# Editing a nanobody against ribosomal protein uS15

The target is bacterial small ribosomal subunit protein uS15: MALEKEEKSQIINNYQLHETDTGSPEVQVALLTERINQLIEHLRVHIHDHHSRRGLLKLVGRRRRLLNYLQSKDRERYRKVINSLGLRR

The starting nanobody, numbered sequentially rather than by an antibody scheme: QVQLAESGGGLVQPGGSLRLSCSASGGISDILEMGWYRQAPGKQRELVASIINLSRPLTNYADSVKGRFTISRDNVEKRVYLEMNNLKPEDTAVYYCNAEDDEDNYWGQGTQVTVSS

A model of the two together, with the target as the first chain:
């Protein structure tokens, strides 16, 4: 499932470093996390949806790479986003 | 580069149990999903069970094995297990370990499970 336009705008507002920041690692991770959570819930009901399963793996991989990048660049920003999203890993 | 090694197959009587194990090696820090498929003679390879190890693991089971098989994963050692209980003759197949990252799909060489009286 894709995010609704309103949901996407809320996530961008919550994780912006400033009003023009729609592409920061934090914003991208937050958007990916919401999409990942929606796909997980979809797949709990639609367990044979191979297309959505592949999509989930792609999003998880992308989020992992962004988090690794953020951790290497700024550990405090990394910790803040991990805590805010409940990722704890 | 990723290599998968299965173990635990064998011959058992109906109603018996087996535990399959699969370890992954070689550049595997990005493996996101692991699981088991099986292929009986003359049939297509089919999913048995899979697990995506996120903070909330997502498991998937074929209907024919629900309640009898359990998949689990040890991410520290990159190992996946399949506990198979109450085995039936129709479970006879070669069981393949599978691993996926977001780009590629990796397969083991398979381990034979035979359920026969």
């Amino acid at each position: 499932m894709a995010l609704e336009k309103e949901e996407k705008s809320q996530i961008i507002n919550n994780y912006q470093l400033h009003e023009t920041d729609t592409g920061s690692p934090e914003v991208q991770v937050a958007l990916l996390t919401e999409r990942i959570n929606q796909l997980i819930e979809h797949l709990r009901v639609h367990i044979h949806d191979h297309h959505s399963r592949r999509g989930l793996l792609k999003l998880v991989g992308r989020r992992r790479r962004l988090l690794n990048y953020l951790q290497s660049k700024d550990r405090e920003r990394y910790r803040k986003v991990i805590n805010s999203l409940g990722l704890r890993r | 580069q990723v290599q998968l090694a299965e173990s635990g197959g064998g011959l058992v009587q109906p109603g018996g149990s087996l535990r399959l194990s699969c370890s992954a090696s070689g550049g595997i820090s990005d493996i996101l999903e692991m699981g088991w498929y099986r292929q009986a003679p003359g049939k297509q390879r089919e999913l048995v069970a899979s697990i995506i190890n996120l903070s909330r693991p997502l498991t998937n089971y074929a209907d024919s094995v629900k309640g009898r098989f359990t998949i689990s994963r040890d991410n520290v050692e990159k190992r996946v297990y399949l506990e198979m209980n109450n085995l039936k003759p129709e479970d006879t197949a070669v069981y393949y370990c599978n691993a996926e990252d977001d780009e590629d799909n990796y397969w083991g060489q398979g381990t034979q499970v035979t359920v026969s009286s």

All structures and binding effects here are computed, not measured.

## Candidate 1

Problem. The binder's L58, in CDR2, packs against L43 in a target helix. What does L58F do?

Solution. The edit is predicted to be neutral, so the starting design remains the running best. Phenylalanine still meets L43, suggesting room for a larger hydrophobic group. Elsewhere, binder L32 loses target V60, and binder R56 loses both its salt bridge to target E41 and its proximity to the like-charged R44.

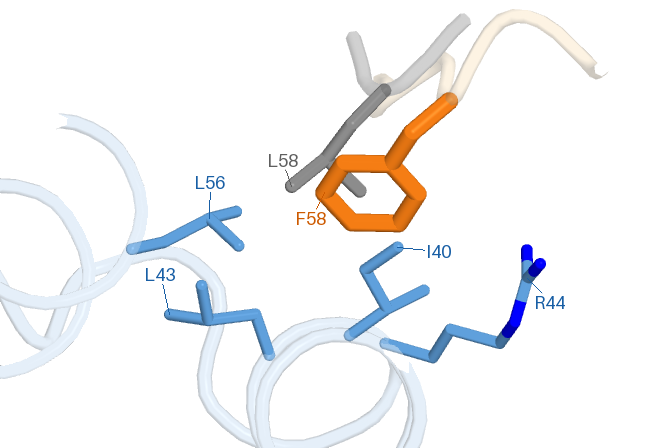
L58F near target I40, L43, R44 and L56, with the old side chain gray, the new one orange and the target's residues blue. Here and below, any dashes link polar atoms that lie close in one sampled model; the text follows the consensus of the predictions, so the two can differ.

## Candidate 2

Problem. How does L58T, at the same contact with target L43, compare?

Solution. Computed binding goes down, and leucine stays. No reliable bound arrangement emerges, so the contacts cannot explain the result. Threonine, short and branched near the backbone, may fail to reach the target.

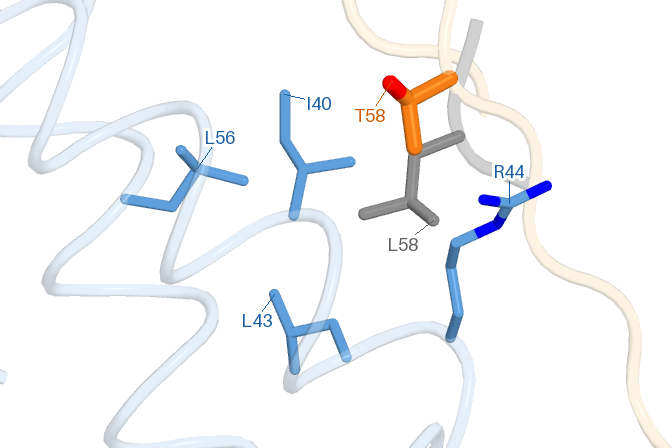
L58T with target I40, L43, R44 and L56.

## Candidate 3

Problem. Binder D30, in CDR1, forms a salt bridge with target R64. D102, in CDR3, forms one with target R65, and also packs on K58 and makes a backbone hydrogen bond to it. What follows from D30T with D102G?

Solution. The pair is disfavored by the calculation and dropped. The model cannot place the binder with confidence. Removing two negative charges from a basic surface is a plausible cause, though neither edit can be blamed individually.

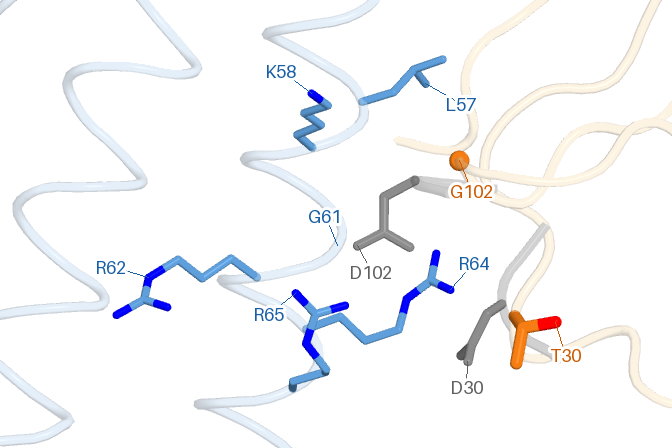
D30T and D102G near target K58, R64 and R65.

## Candidate 4

Problem. Binder L58 touches target L43, while E100, in CDR3, pairs with target R54 and packs on L57. How do L58R and E100Y fare together?

Solution. They are predicted to be deleterious, leaving the running best unchanged. The docking is too uncertain to read. Adding a positive charge and removing a negative one may suit this arginine-rich target poorly.

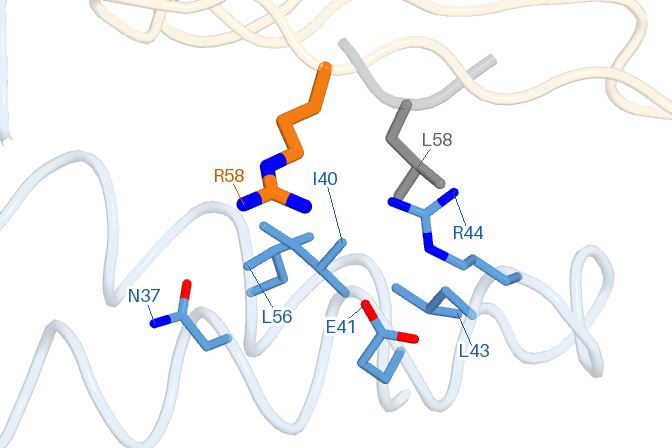
L58R beside target I40, E41, L43 and R44.

## Candidate 5

Problem. In the binder's CDR2, I52 packs on target L57, and L58 on target L43. What happens with I52V and L58S?

Solution. Computed binding falls, and both edits are discarded. Again there is no trustworthy model of the complex. Both side chains shrink, which could leave gaps against the target's leucines, but their effects cannot be separated.

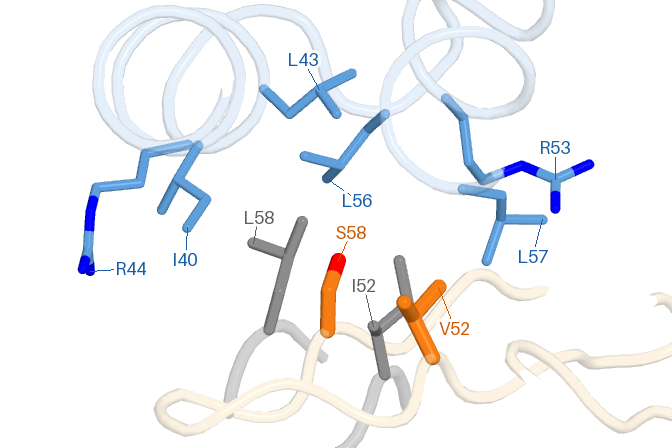
I52V and L58S near target L43, R53, L56 and L57.

## Candidate 6

Problem. Binder E33, in CDR1, makes a salt bridge with target R53. What is the effect of E33H?

Solution. The calculation favors it, and it joins the running best. Histidine packs on target R53 and L57. Binder I52 loses target L57, binder L54 loses V60, and the R56 bridge to target E41 breaks. A largely uncharged side chain may suit this spot because burying a carboxylate beside a leucine is costly.

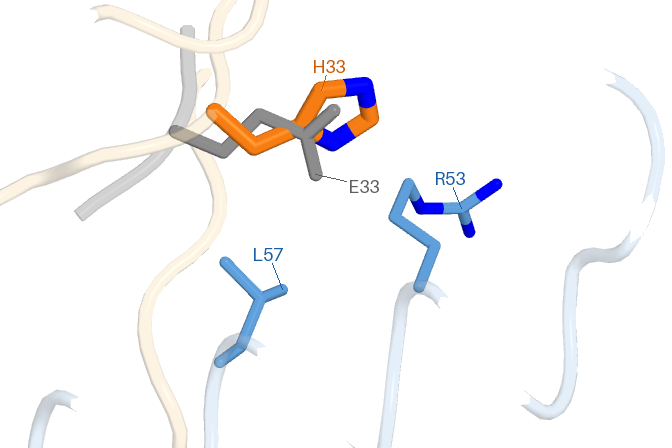
E33H with target R53 and L57.

## Candidate 7

Problem. Binder I52 now rests against target R53 and L56. What does I52Y bring?

Solution. Computed binding goes up sharply, and this becomes the running best. Tyrosine touches target R53, L56 and L57. Its broad ring probably covers the leucines while lying against the arginine. Binder D30 also bridges to target R64, P57 gains a backbone hydrogen bond with target R44, and binder R56 is no longer close to R44.

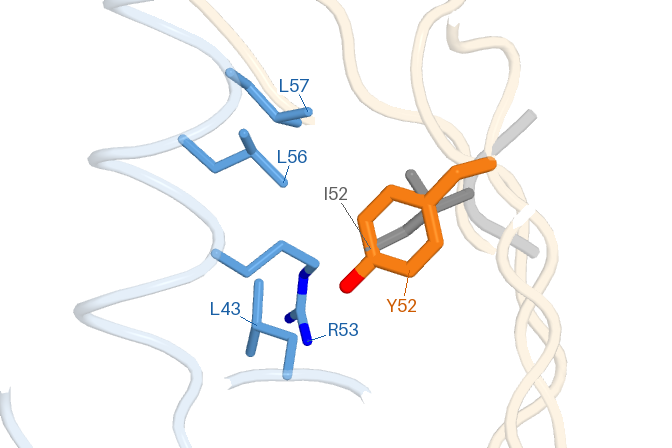
I52Y among target L43, R53, L56 and L57.

## Candidate 8

Problem. In the running best, binder L58 packs on target L43 and R44. How does L58Q perform?

Solution. Computed binding stays about level, so leucine is retained. Glutamine hydrogen-bonds to target R44 and the backbone of I40, and packs on R44. These bonds may offset the loss of L43 packing and of binder P57's bond to R44. Reach may matter more here than strict hydrophobicity.

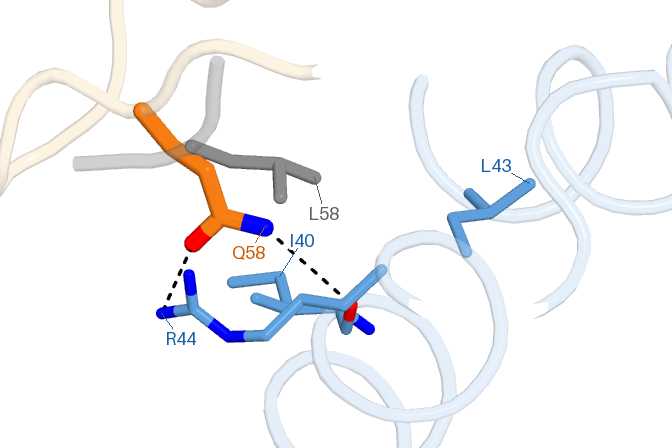
L58Q beside target I40, L43 and R44.

## Candidate 9

Problem. Binder H33 lies against target R53 and L57. Does H33M change the prediction?

Solution. It is predicted to be neutral, and histidine stays. Methionine only grazes the two residues. The earlier gain may therefore owe more to removing glutamate than to histidine's packing.

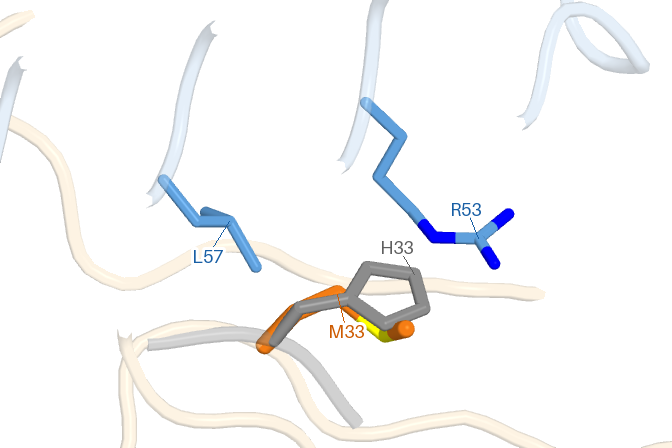
H33M with target R53 and L57.

## Candidate 10

Problem. In CDR2, binder S55 just brushes target R63 and L87, and P57 makes a backbone hydrogen bond with target R44. What do S55E and P57D do together?

Solution. The pair is predicted to be beneficial and enters the running best. E55 forms a salt bridge with target R63 and packs on L87. D57 keeps the backbone bond, and binder L58 gains target I40. Glutamate's length and charge offer a plausible explanation, although this candidate does not isolate either edit.

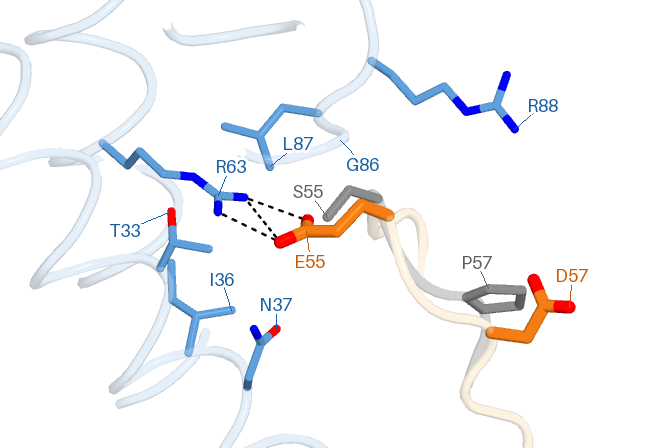
S55E and P57D near target I36, N37, R63 and L87.

## Candidate 11

Problem. Binder Y52 spans target R53, L56 and L57. What comes of Y52H?

Solution. The calculation disfavors the edit, so tyrosine remains. Histidine makes only faint contact with R53 and L57, and binder E100 stops packing on R53. The smaller, more polar ring seems to cover too little of the patch.

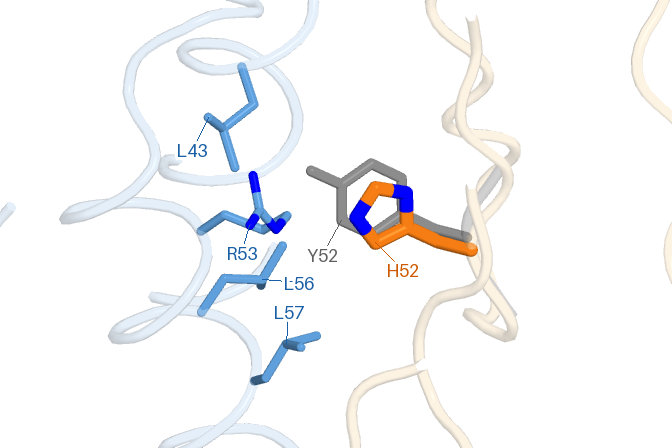
Y52H near target L43, R53, L56 and L57.

## Candidate 12

Problem. Binder D57 holds target R44 through a backbone hydrogen bond. How does D57Y compare?

Solution. Computed binding is essentially unchanged, and aspartate is kept. The bond persists, as it did with proline, so this side chain seems to matter little. That points toward S55E as the likelier source of the gain in candidate 10.

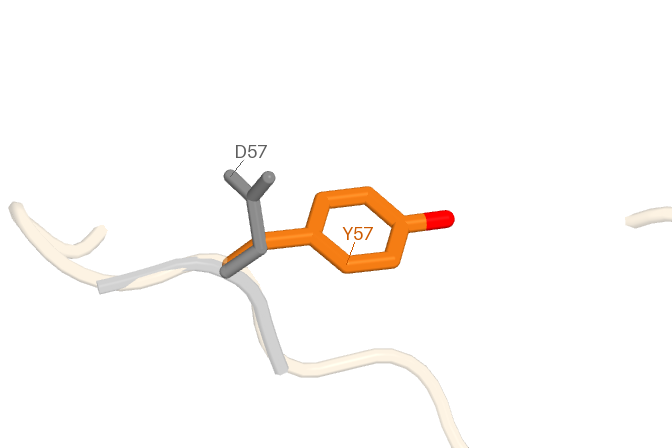
D57Y, with no target residue close enough to be drawn.

## Candidate 13

Problem. Binder D101, in CDR3, makes a backbone hydrogen bond with target R54. What does D101N do?

Solution. The predicted effect is neutral, and the running best stands. Asparagine preserves the bond, which apparently does not need the side chain's charge.

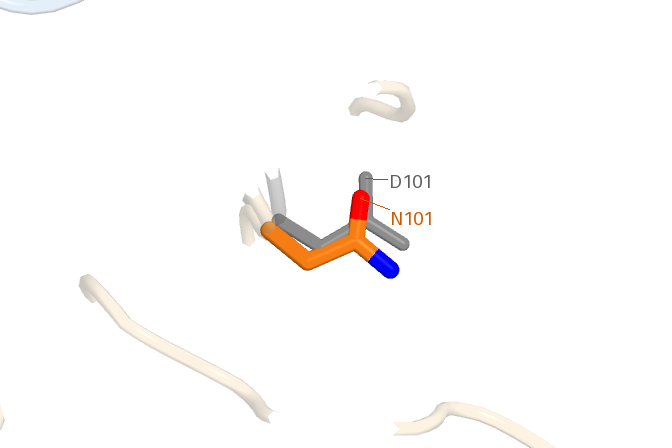
D101N, with no target residue within drawing range.

## Candidate 14

Problem. With binder Y52 contacting target R53, L56 and L57, what is the effect of Y52I in the current background?

Solution. This edit is predicted to be strongly deleterious and is set aside. Isoleucine touches only R53. Binder R56 also loses its packing on target N37, and E100 its packing on R53. Together with the histidine result, this suggests that the site prefers a large ring.

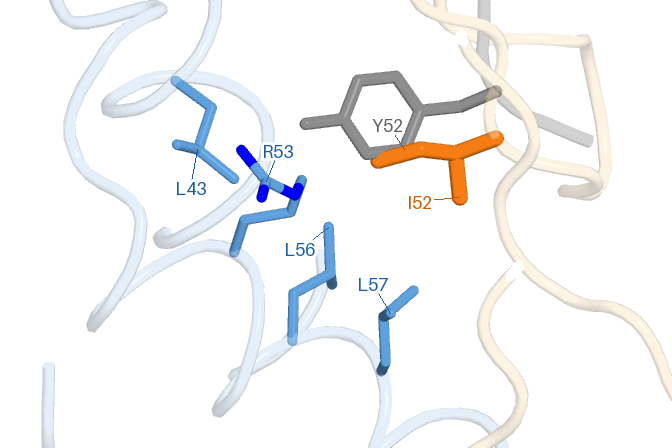
Y52I with target L43, R53, L56 and L57.

## Candidate 15

Problem. Binder E100 bridges to target R53 and R54 and packs on R53 and L57. Binder D102 bridges to target R64 and R65, packs on G61 and has a backbone hydrogen bond with R54. How do E100K and D102E fare?

Solution. Computed binding goes down steeply, and neither edit is kept. K100 retains only target L57, while E102 bridges to R65 and packs on K58. Binder H33, L47 and D101 lose contacts with target R53, I47 and R54, respectively. Lysine facing two arginines is a likely source of repulsion, but the longer acid at 102 may also contribute.

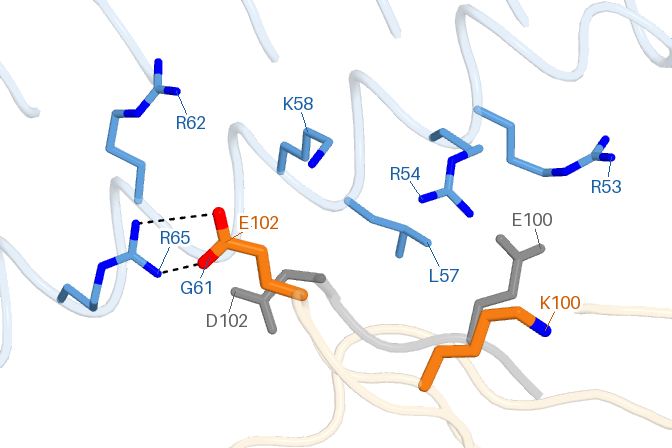
E100K and D102E near target R53, R54, K58 and R65.

## Candidate 16

Problem. Binder L54, in CDR2, packs on target I40 and V60. What does L54F do?

Solution. It is disfavored by the calculation, and leucine stays. Phenylalanine keeps V60 but trades I40 for L56. Binder R56, D57 and L58 lose contacts with target N37, R44 and L43, respectively, so the bulkier ring may displace the loop.

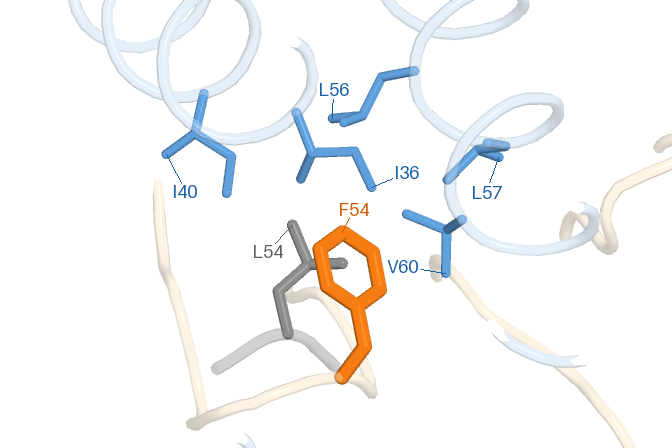
L54F among target I36, I40, L56, L57 and V60.

## What the predictions favor

The best design overall is candidate 10, which carries E33H, I52Y, S55E and P57D: QVQLAESGGGLVQPGGSLRLSCSASGGISDILHMGWYRQAPGKQRELVASIYNLERDLTNYADSVKGRFTISRDNVEKRVYLEMNNLKPEDTAVYYCNAEDDEDNYWGQGTQVTVSS

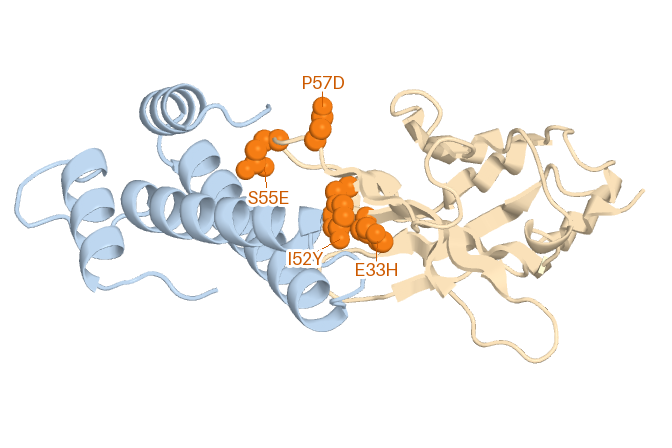
The final complex, with the target pale blue, the binder pale orange and the side chains that differ from the start as orange spheres.

Its predicted binding is far better than the starting design's, and its interface is modelled with confidence. The target offers a hydrophobic patch on its helices, formed by I40, L43, L56, L57 and V60 and bordered by arginines.

On that patch, the predictions favor tyrosine at binder position 52 over histidine or isoleucine, and leucine at 54 over phenylalanine. Position 58 accepts leucine, phenylalanine or glutamine, while 33 suits a largely uncharged residue such as histidine or methionine. Binder L32 adds packing on target L57 and V60.

Around the patch, the favored design pairs acids with the target's arginines: D30 with R64, E55 with R63, E100 with R53 and R54, and D102 with R64 and R65. Evidence for these acids comes from paired edits, so their individual worth is uncertain. Binder positions 57 and 101 make backbone bonds and tolerate the substitutions tried.

The calculations argue against short side chains at 58, less coverage at 52, extra bulk at 54, and combinations that remove or reverse the negative charges at 30, 100 and 102.